Mutations in a minibinder against proline, glutamate and leucine rich protein 1

The target was proline, glutamate and leucine rich protein 1 from Molossus molossus, possibly a single domain of it: MFQQHCVSWLRSIQQVLQSQDPPPTMDLAVAVLRDLLRYAAQLPTLFRDISMNHLPGLLTSLLGLRPECELSALEGMKACMTYFPRACGSLKSHKQTPVGLSPAFGARVSGKV

The starting design was a 91-residue minibinder: LNFLIELLERISRRFSPDPVIEFFIFILDFLAKSKEDNEDTREVIDTIRKYIPNLVDQGKSKEFKKKLKAIAKKGGKDYYEELIEFIEKKE

The site lay between target residues Leu59 and Lys95. Its helices carried nonpolar side chains such as Leu63, Leu71, Leu74, Met77 and Met81, along with the charged Glu70, Lys78 and Arg86, while Leu65 to Pro67 and Leu91 to Lys95 lay in loops. All structures and binding outcomes described here were computed, not measured. In each round a script mutated the best design so far, called the parent. The starting design could not be placed reliably on the target.

In round 1, Leu1Ile/Glu39Gln was predicted to be neutral, and the parent was kept. The pair exchanged one branched nonpolar side chain for another at the binder's N terminus and removed a charge from helix 3. Neither design had a dependable binding mode from which to read contacts.

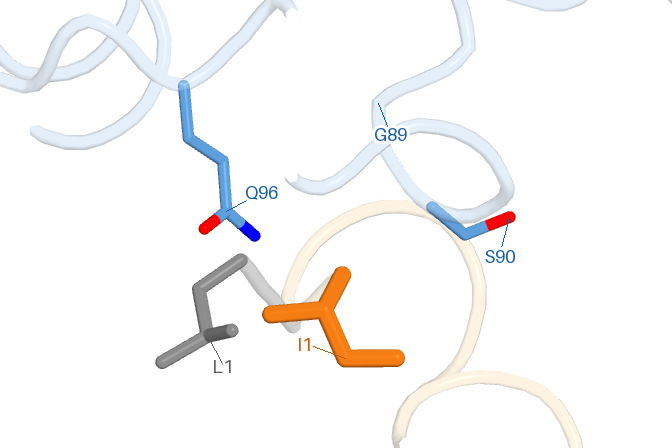
Leu1Ile near target Gly89, Ser90 and Gln96, with the parent overlaid on the variant's pose, the old side chain gray, the new one orange and target residues blue. Each close-up shows one of several predicted models, with close polar atoms joined by dashes; the text follows the consensus of the predictions, so the two can differ.

Round 2 tried Glu9Val/Arg13Lys, which left predicted binding about the same and was not retained. Binder helix 1 lost an acidic side chain and traded one basic residue for another, and the binder's position remained uncertain.

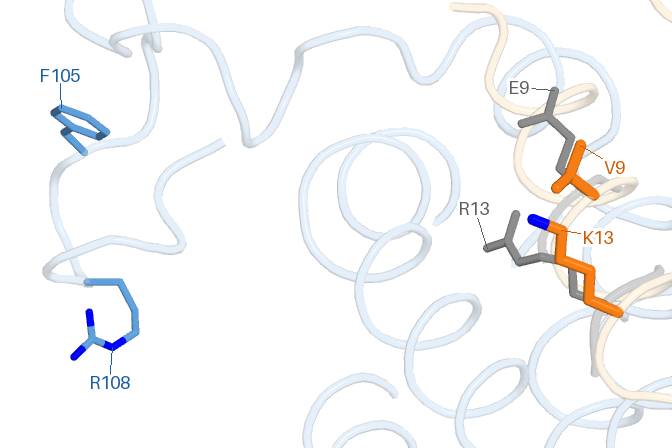
Glu9Val and Arg13Lys, shown with target Phe105 and Arg108.

Phe26Thr, in round 3, was predicted to impair binding and was dropped. It replaced an aromatic ring in binder helix 2 with a small polar side chain less suited to helices. Lost nonpolar surface or helix stability may have mattered, but there were no trustworthy contacts to check.

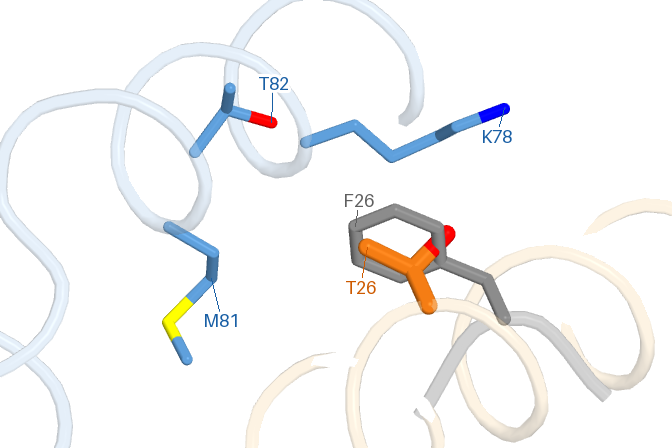
Phe26Thr, shown with target Lys78, Met81 and Thr82.

In round 4, Leu7His/Arg10Glu was neither favored nor disfavored by the calculation, so the parent stayed. The pair made binder helix 1 more polar and reversed a charge. With neither design settled on the target, this said little about what those positions needed.

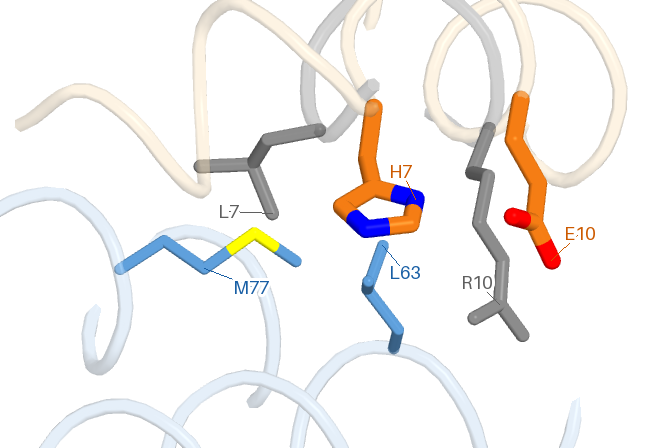
Leu7His and Arg10Glu, shown with target Leu63 and Met77.

The round 5 variant, Phe26Leu, was expected to be a weaker binder and was discarded. Its placement was again unresolved. Leucine is nonpolar and suits helices, so this result, taken with the threonine one, suggested that the ring's size or shape mattered at binder position 26.

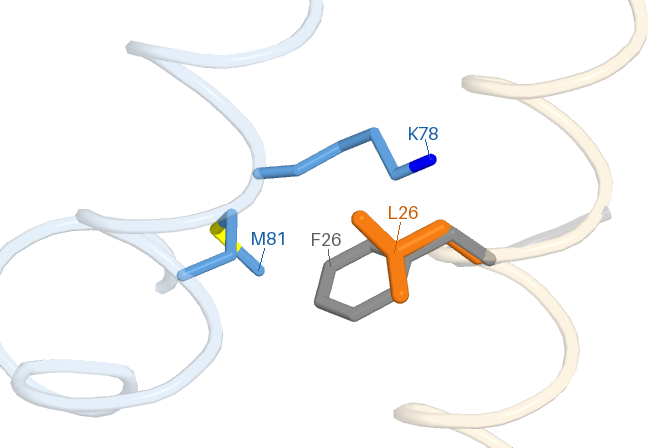
Phe26Leu with target Lys78 and Met81, the parent overlaid on the variant's pose.

Round 6 introduced Pro19Ile/Glu36Trp, which was predicted to improve binding and became the parent. The binder now had a defined position. Ile19, in helix 2, lay against target Glu70, Leu71 and Leu74, while Trp36, in a loop, only grazed target Pro85 and Gly89. Isoleucine offers a branched nonpolar surface suited to those leucines and restores the backbone NH that proline lacks. Either could have helped, although the two mutations were not tested separately.

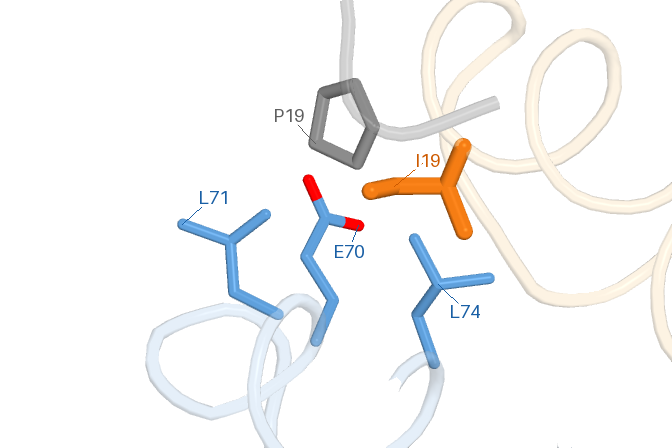
Pro19Ile, shown with target Glu70, Leu71 and Leu74.

With Leu1Met/Leu7Met in round 7, the design was predicted to bind much more tightly, and both mutations were carried forward. In binder helix 1, Leu7 had touched target Leu63, whereas Met7 also reached Met77. At the N terminus, Met1 made lighter contact with target Gly89 and Leu91 than Leu1 had. The binder shifted, bringing its Phe15 against target Pro67 and its Phe23 against target Met81. The longer, flexible Met7 may have let the nonpolar faces fit more closely, but the gain belonged to the pair.

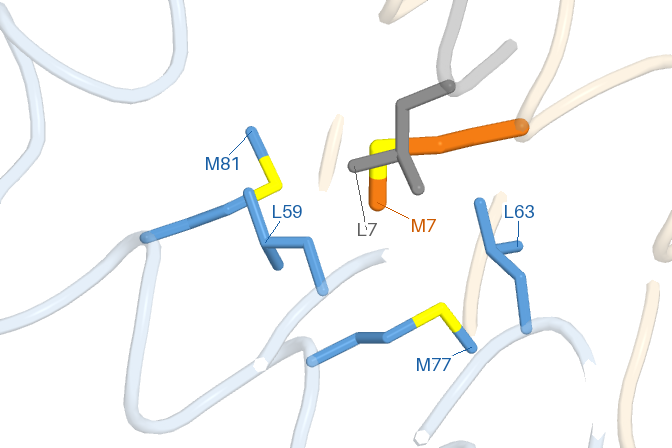
Leu7Met, shown with target Leu59, Leu63, Met77 and Met81.

Ser16His, in round 8, was predicted to be strongly deleterious and was rejected. Ser16, in the loop between binder helices 1 and 2, had hydrogen-bonded to target Glu70 through both backbone and side chain. With histidine there, the binder could no longer be placed reliably. The small hydroxyl group probably allowed a close approach to the carboxylate that a bulky ring could not reproduce.

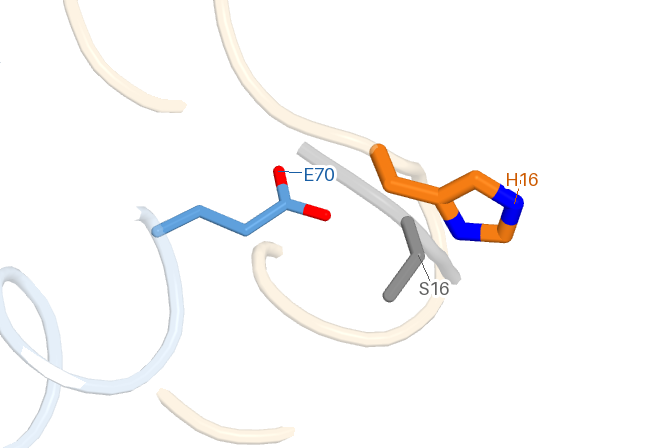
Ser16His, shown with target Glu70.

In round 9, Met7Leu/Ile11Arg was disfavored by the calculation and was not kept. Both original helix 1 residues had rested against target Leu63 and Met77. Leu7 retained only Leu63, and Arg11 instead hydrogen-bonded to that residue's backbone. The binder moved, its Arg10 left target Leu63, and its Arg14 lost hydrogen bonds to the backbone of target Leu63 and Leu65. The new polar contact apparently did not make up for these losses.

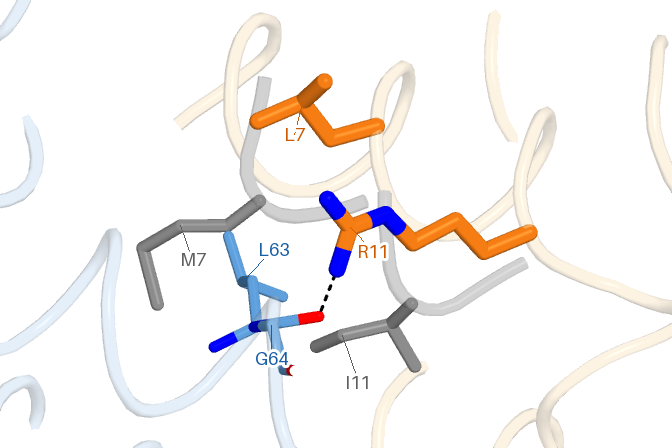
Met7Leu and Ile11Arg with target Leu63 and Gly64, the parent overlaid on the variant's pose.

Round 10 tested Phe15Met, which was predicted to bind much more weakly and was set aside. From its loop, binder Phe15 had contacted target Pro67, Glu70 and Ala73, but methionine reached only Glu70. The binder also shifted, separating its Phe23 from target Met81. A broad, rigid ring seemed to brace this region better than a flexible chain.

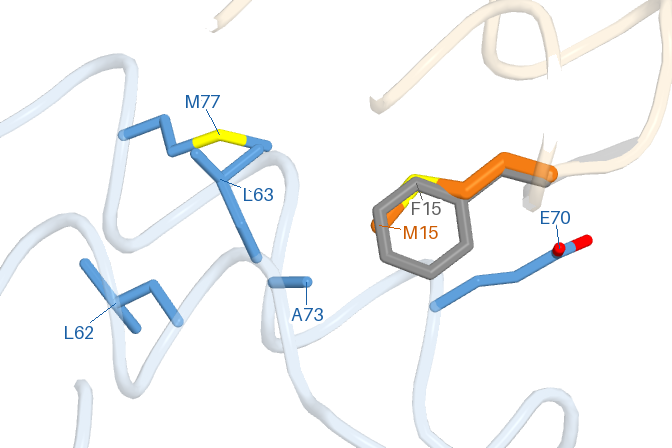
Phe15Met with target Leu62, Leu63, Glu70, Ala73 and Met77, the parent overlaid on the variant's pose.

Met7Leu/Phe26Arg, in round 11, was predicted to impair binding severely, and the parent stood. Binder Met7 had met target Leu63 and Met77, and Phe26 had lain against target Lys78 and Met81. The variant had no dependable binding mode. A positive charge beside Lys78 was a plausible liability, and the earlier replacements of Phe26 also argued for the ring, but the change at position 7 may have contributed.

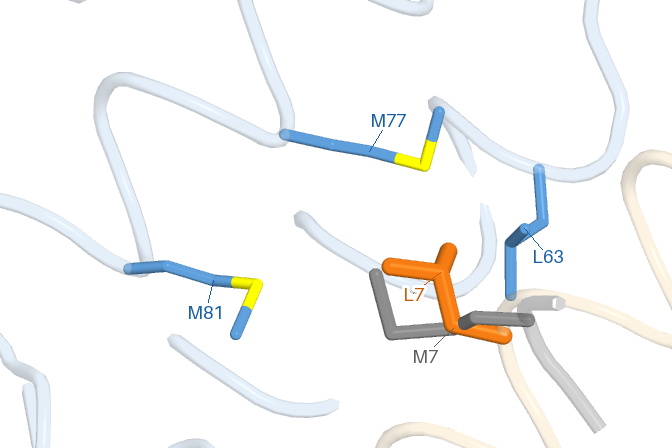
Met7Leu with target Leu63, Met77 and Met81, the variant overlaid on the parent's pose.

In round 12, Leu4Phe/Arg14Lys was favored by the calculation and gave the next parent. In binder helix 1, Leu4 had only brushed target Met81, whereas Phe4 settled against Met81, Cys88 and Gly89. Lys14 preserved the arginine's hydrogen bonds to the backbone of target Leu63 and Leu65 and added contact with Pro67. Binder Phe3 also gained a main-chain hydrogen bond with the backbone of target Leu91, and Met7 reached target Met81. The larger ring plausibly filled spare space, though either mutation could have supplied the benefit.

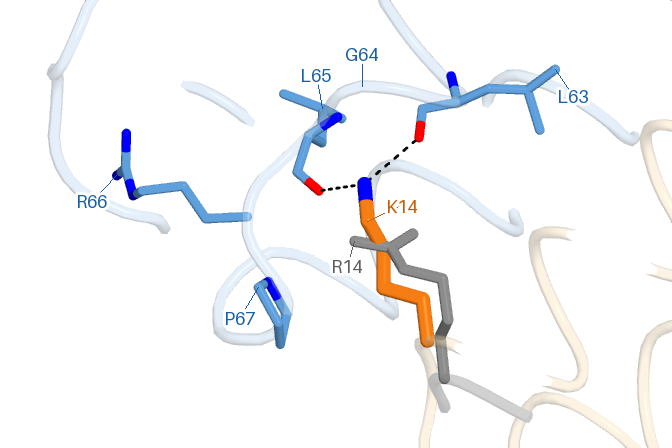
Arg14Lys, shown with target Leu63, Gly64, Leu65, Arg66 and Pro67.

The Arg10Phe variant of round 13 was expected to be a far weaker binder and was dropped. Both side chains at this helix 1 position touched target Leu63. Binder Met7 lost target Met81, while Lys14 gained contact with target Arg66 and a hydrogen bond to the Gly64 backbone. These modest differences did not explain so large a decline.

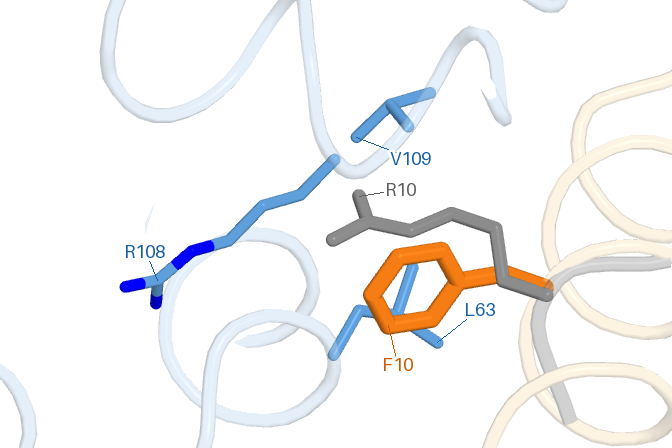
Arg10Phe with target Leu63, Arg108 and Val109, the parent overlaid on the variant's pose.

Ser34Asn, in round 14, was predicted to be beneficial and was adopted. Ser34, in binder helix 2, had made no consistent target contact, whereas Asn34 hydrogen-bonded through its backbone to target Arg86. Binder Met1 gained a backbone-to-backbone hydrogen bond with target Ser93 and contact with Lys95, and binder Glu6 also bonded to Ser93, although Met7 lost target Met81. Because the new bonds did not involve the asparagine side chain, its effect may have been indirect, through the geometry of the helix end.

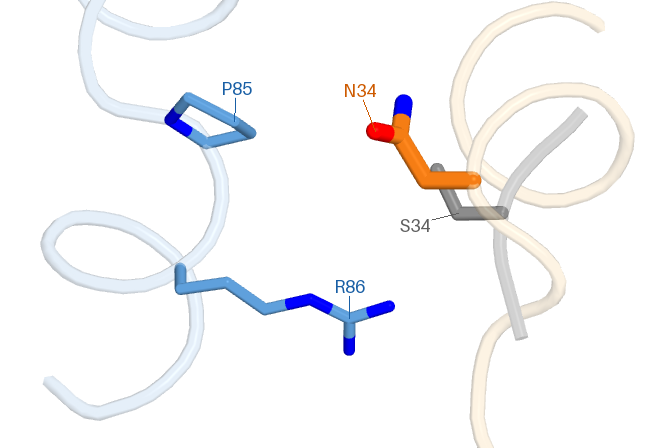
Ser34Asn, shown with target Pro85 and Arg86.

Round 15 brought Lys14Ile/Lys35Met, which was predicted to bind more weakly and was discarded. Binder Ile14 still touched target Pro67 but could not make lysine's hydrogen bonds to the Leu63 and Leu65 backbone. In the binder loop, Met35 gave up a glancing contact with target Arg86. Binder Asn34 lost its bond to Arg86, and Met1 and Trp36 lost packing against target Ser93 and Pro85, respectively. New contacts from binder Glu6 and Arg10 to target Leu63 apparently did not compensate. The loss of the Lys14 amine was a likely cause, but it was not isolated.

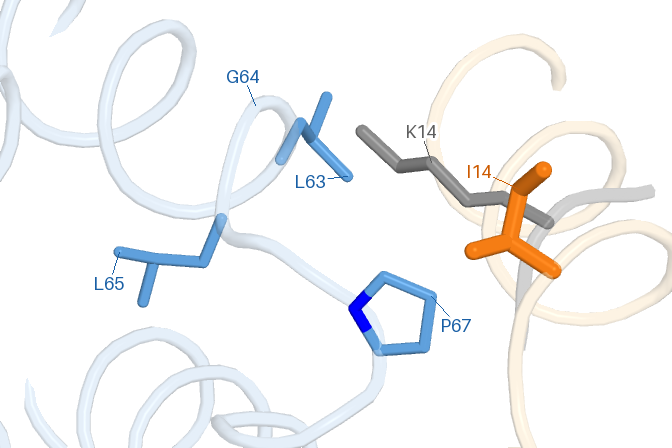
Lys14Ile, shown with target Leu63, Gly64, Leu65 and Pro67.

In round 16, Phe3Met/Asp40Val was predicted to be neutral and was not carried forward. Binder Phe3 had contacted target Leu59, Leu63, Leu91 and Lys92. Met3 kept only Leu91, including the backbone hydrogen bond, and position 40 in helix 3 had no lasting target contact in either design. Binder Met7 traded target Met77 for Leu59, Arg10 bonded to the target Leu63 backbone, and Met1 left target Lys95. The gains may have offset the losses.

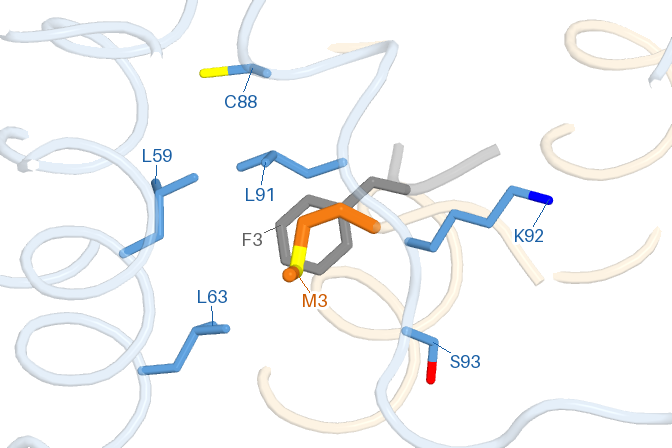
Phe3Met, shown with target Leu59, Leu63, Cys88, Leu91, Lys92 and Ser93.

Arg10Thr, in round 17, left predicted binding essentially unchanged, and the parent was retained. Threonine maintained the contact with target Leu63, although binder Lys14 no longer touched target Pro67. Arginine's length and charge therefore seemed dispensable, which suggested that the earlier penalty for phenylalanine came from introducing the ring.

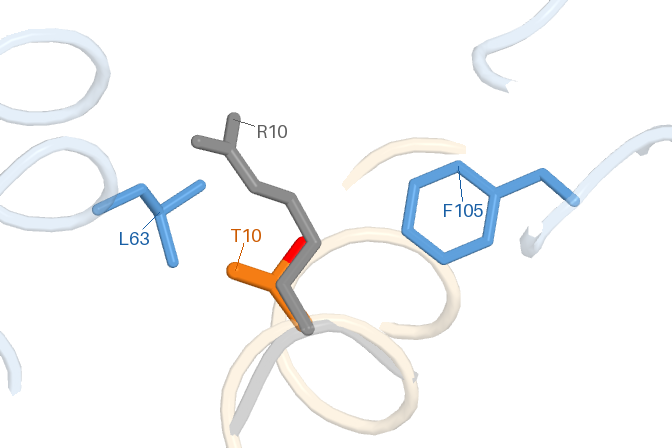
Arg10Thr with target Leu63 and Phe105, the parent overlaid on the variant's pose.

The best design overall came from round 14 and carried Leu1Met/Leu4Phe/Leu7Met/Arg14Lys/Pro19Ile/Ser34Asn/Glu36Trp. It was predicted to bind far more tightly than the starting design, with a confidently modelled interface.

Its sequence was: MNFFIEMLERISRKFSPDIVIEFFIFILDFLAKNKWDNEDTREVIDTIRKYIPNLVDQGKSKEFKKKLKAIAKKGGKDYYEELIEFIEKKE

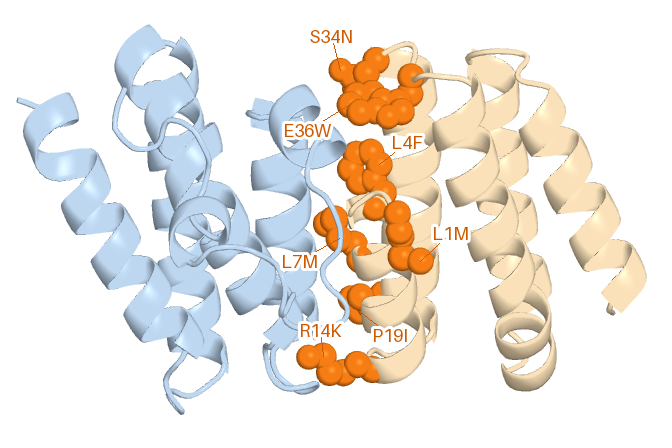
The final complex, with the target pale blue, the binder pale orange and side chains that differ from the start as orange spheres.

Taken together, the predictions favored a broad nonpolar face built from binder helices 1 and 2. On helix 1, Met7 and Ile11 covered target Leu63 and Met77, and Phe4 lay against target Met81, Cys88 and Gly89. On helix 2, Ile19 met target Leu71 and Leu74, while Phe23, Phe26, Ile27 and Phe30 gathered around target Met81. The case for aromatic rings was clearest at Phe26 and the loop residue Phe15, where even nonpolar single replacements were disfavored. Support for Phe4, Met7, Ile11 and Ile19 came from paired mutations, and positions 23, 27 and 30 were never varied.

Around that face, the predictions favored a small hydrogen-bonding residue, serine, at binder position 16 for target Glu70, and a long donor such as lysine or arginine at 14 for the backbone of target Leu63 and Leu65. Asparagine was preferred to serine at 34, near target Arg86, where binder Trp36 also rested. Binder positions 1 and 3 paired through their backbones with target Ser93 and Leu91. Position 3 tolerated methionine in a paired change, and position 10 tolerated threonine. The changes to avoid, by these predictions, were removing the rings at 15 or 26 and adding histidine at 16 or phenylalanine at 10. On the less certain evidence of paired mutations, so were placing arginine in the nonpolar face at 11 or 26 and removing the hydrogen-bond donor at 14.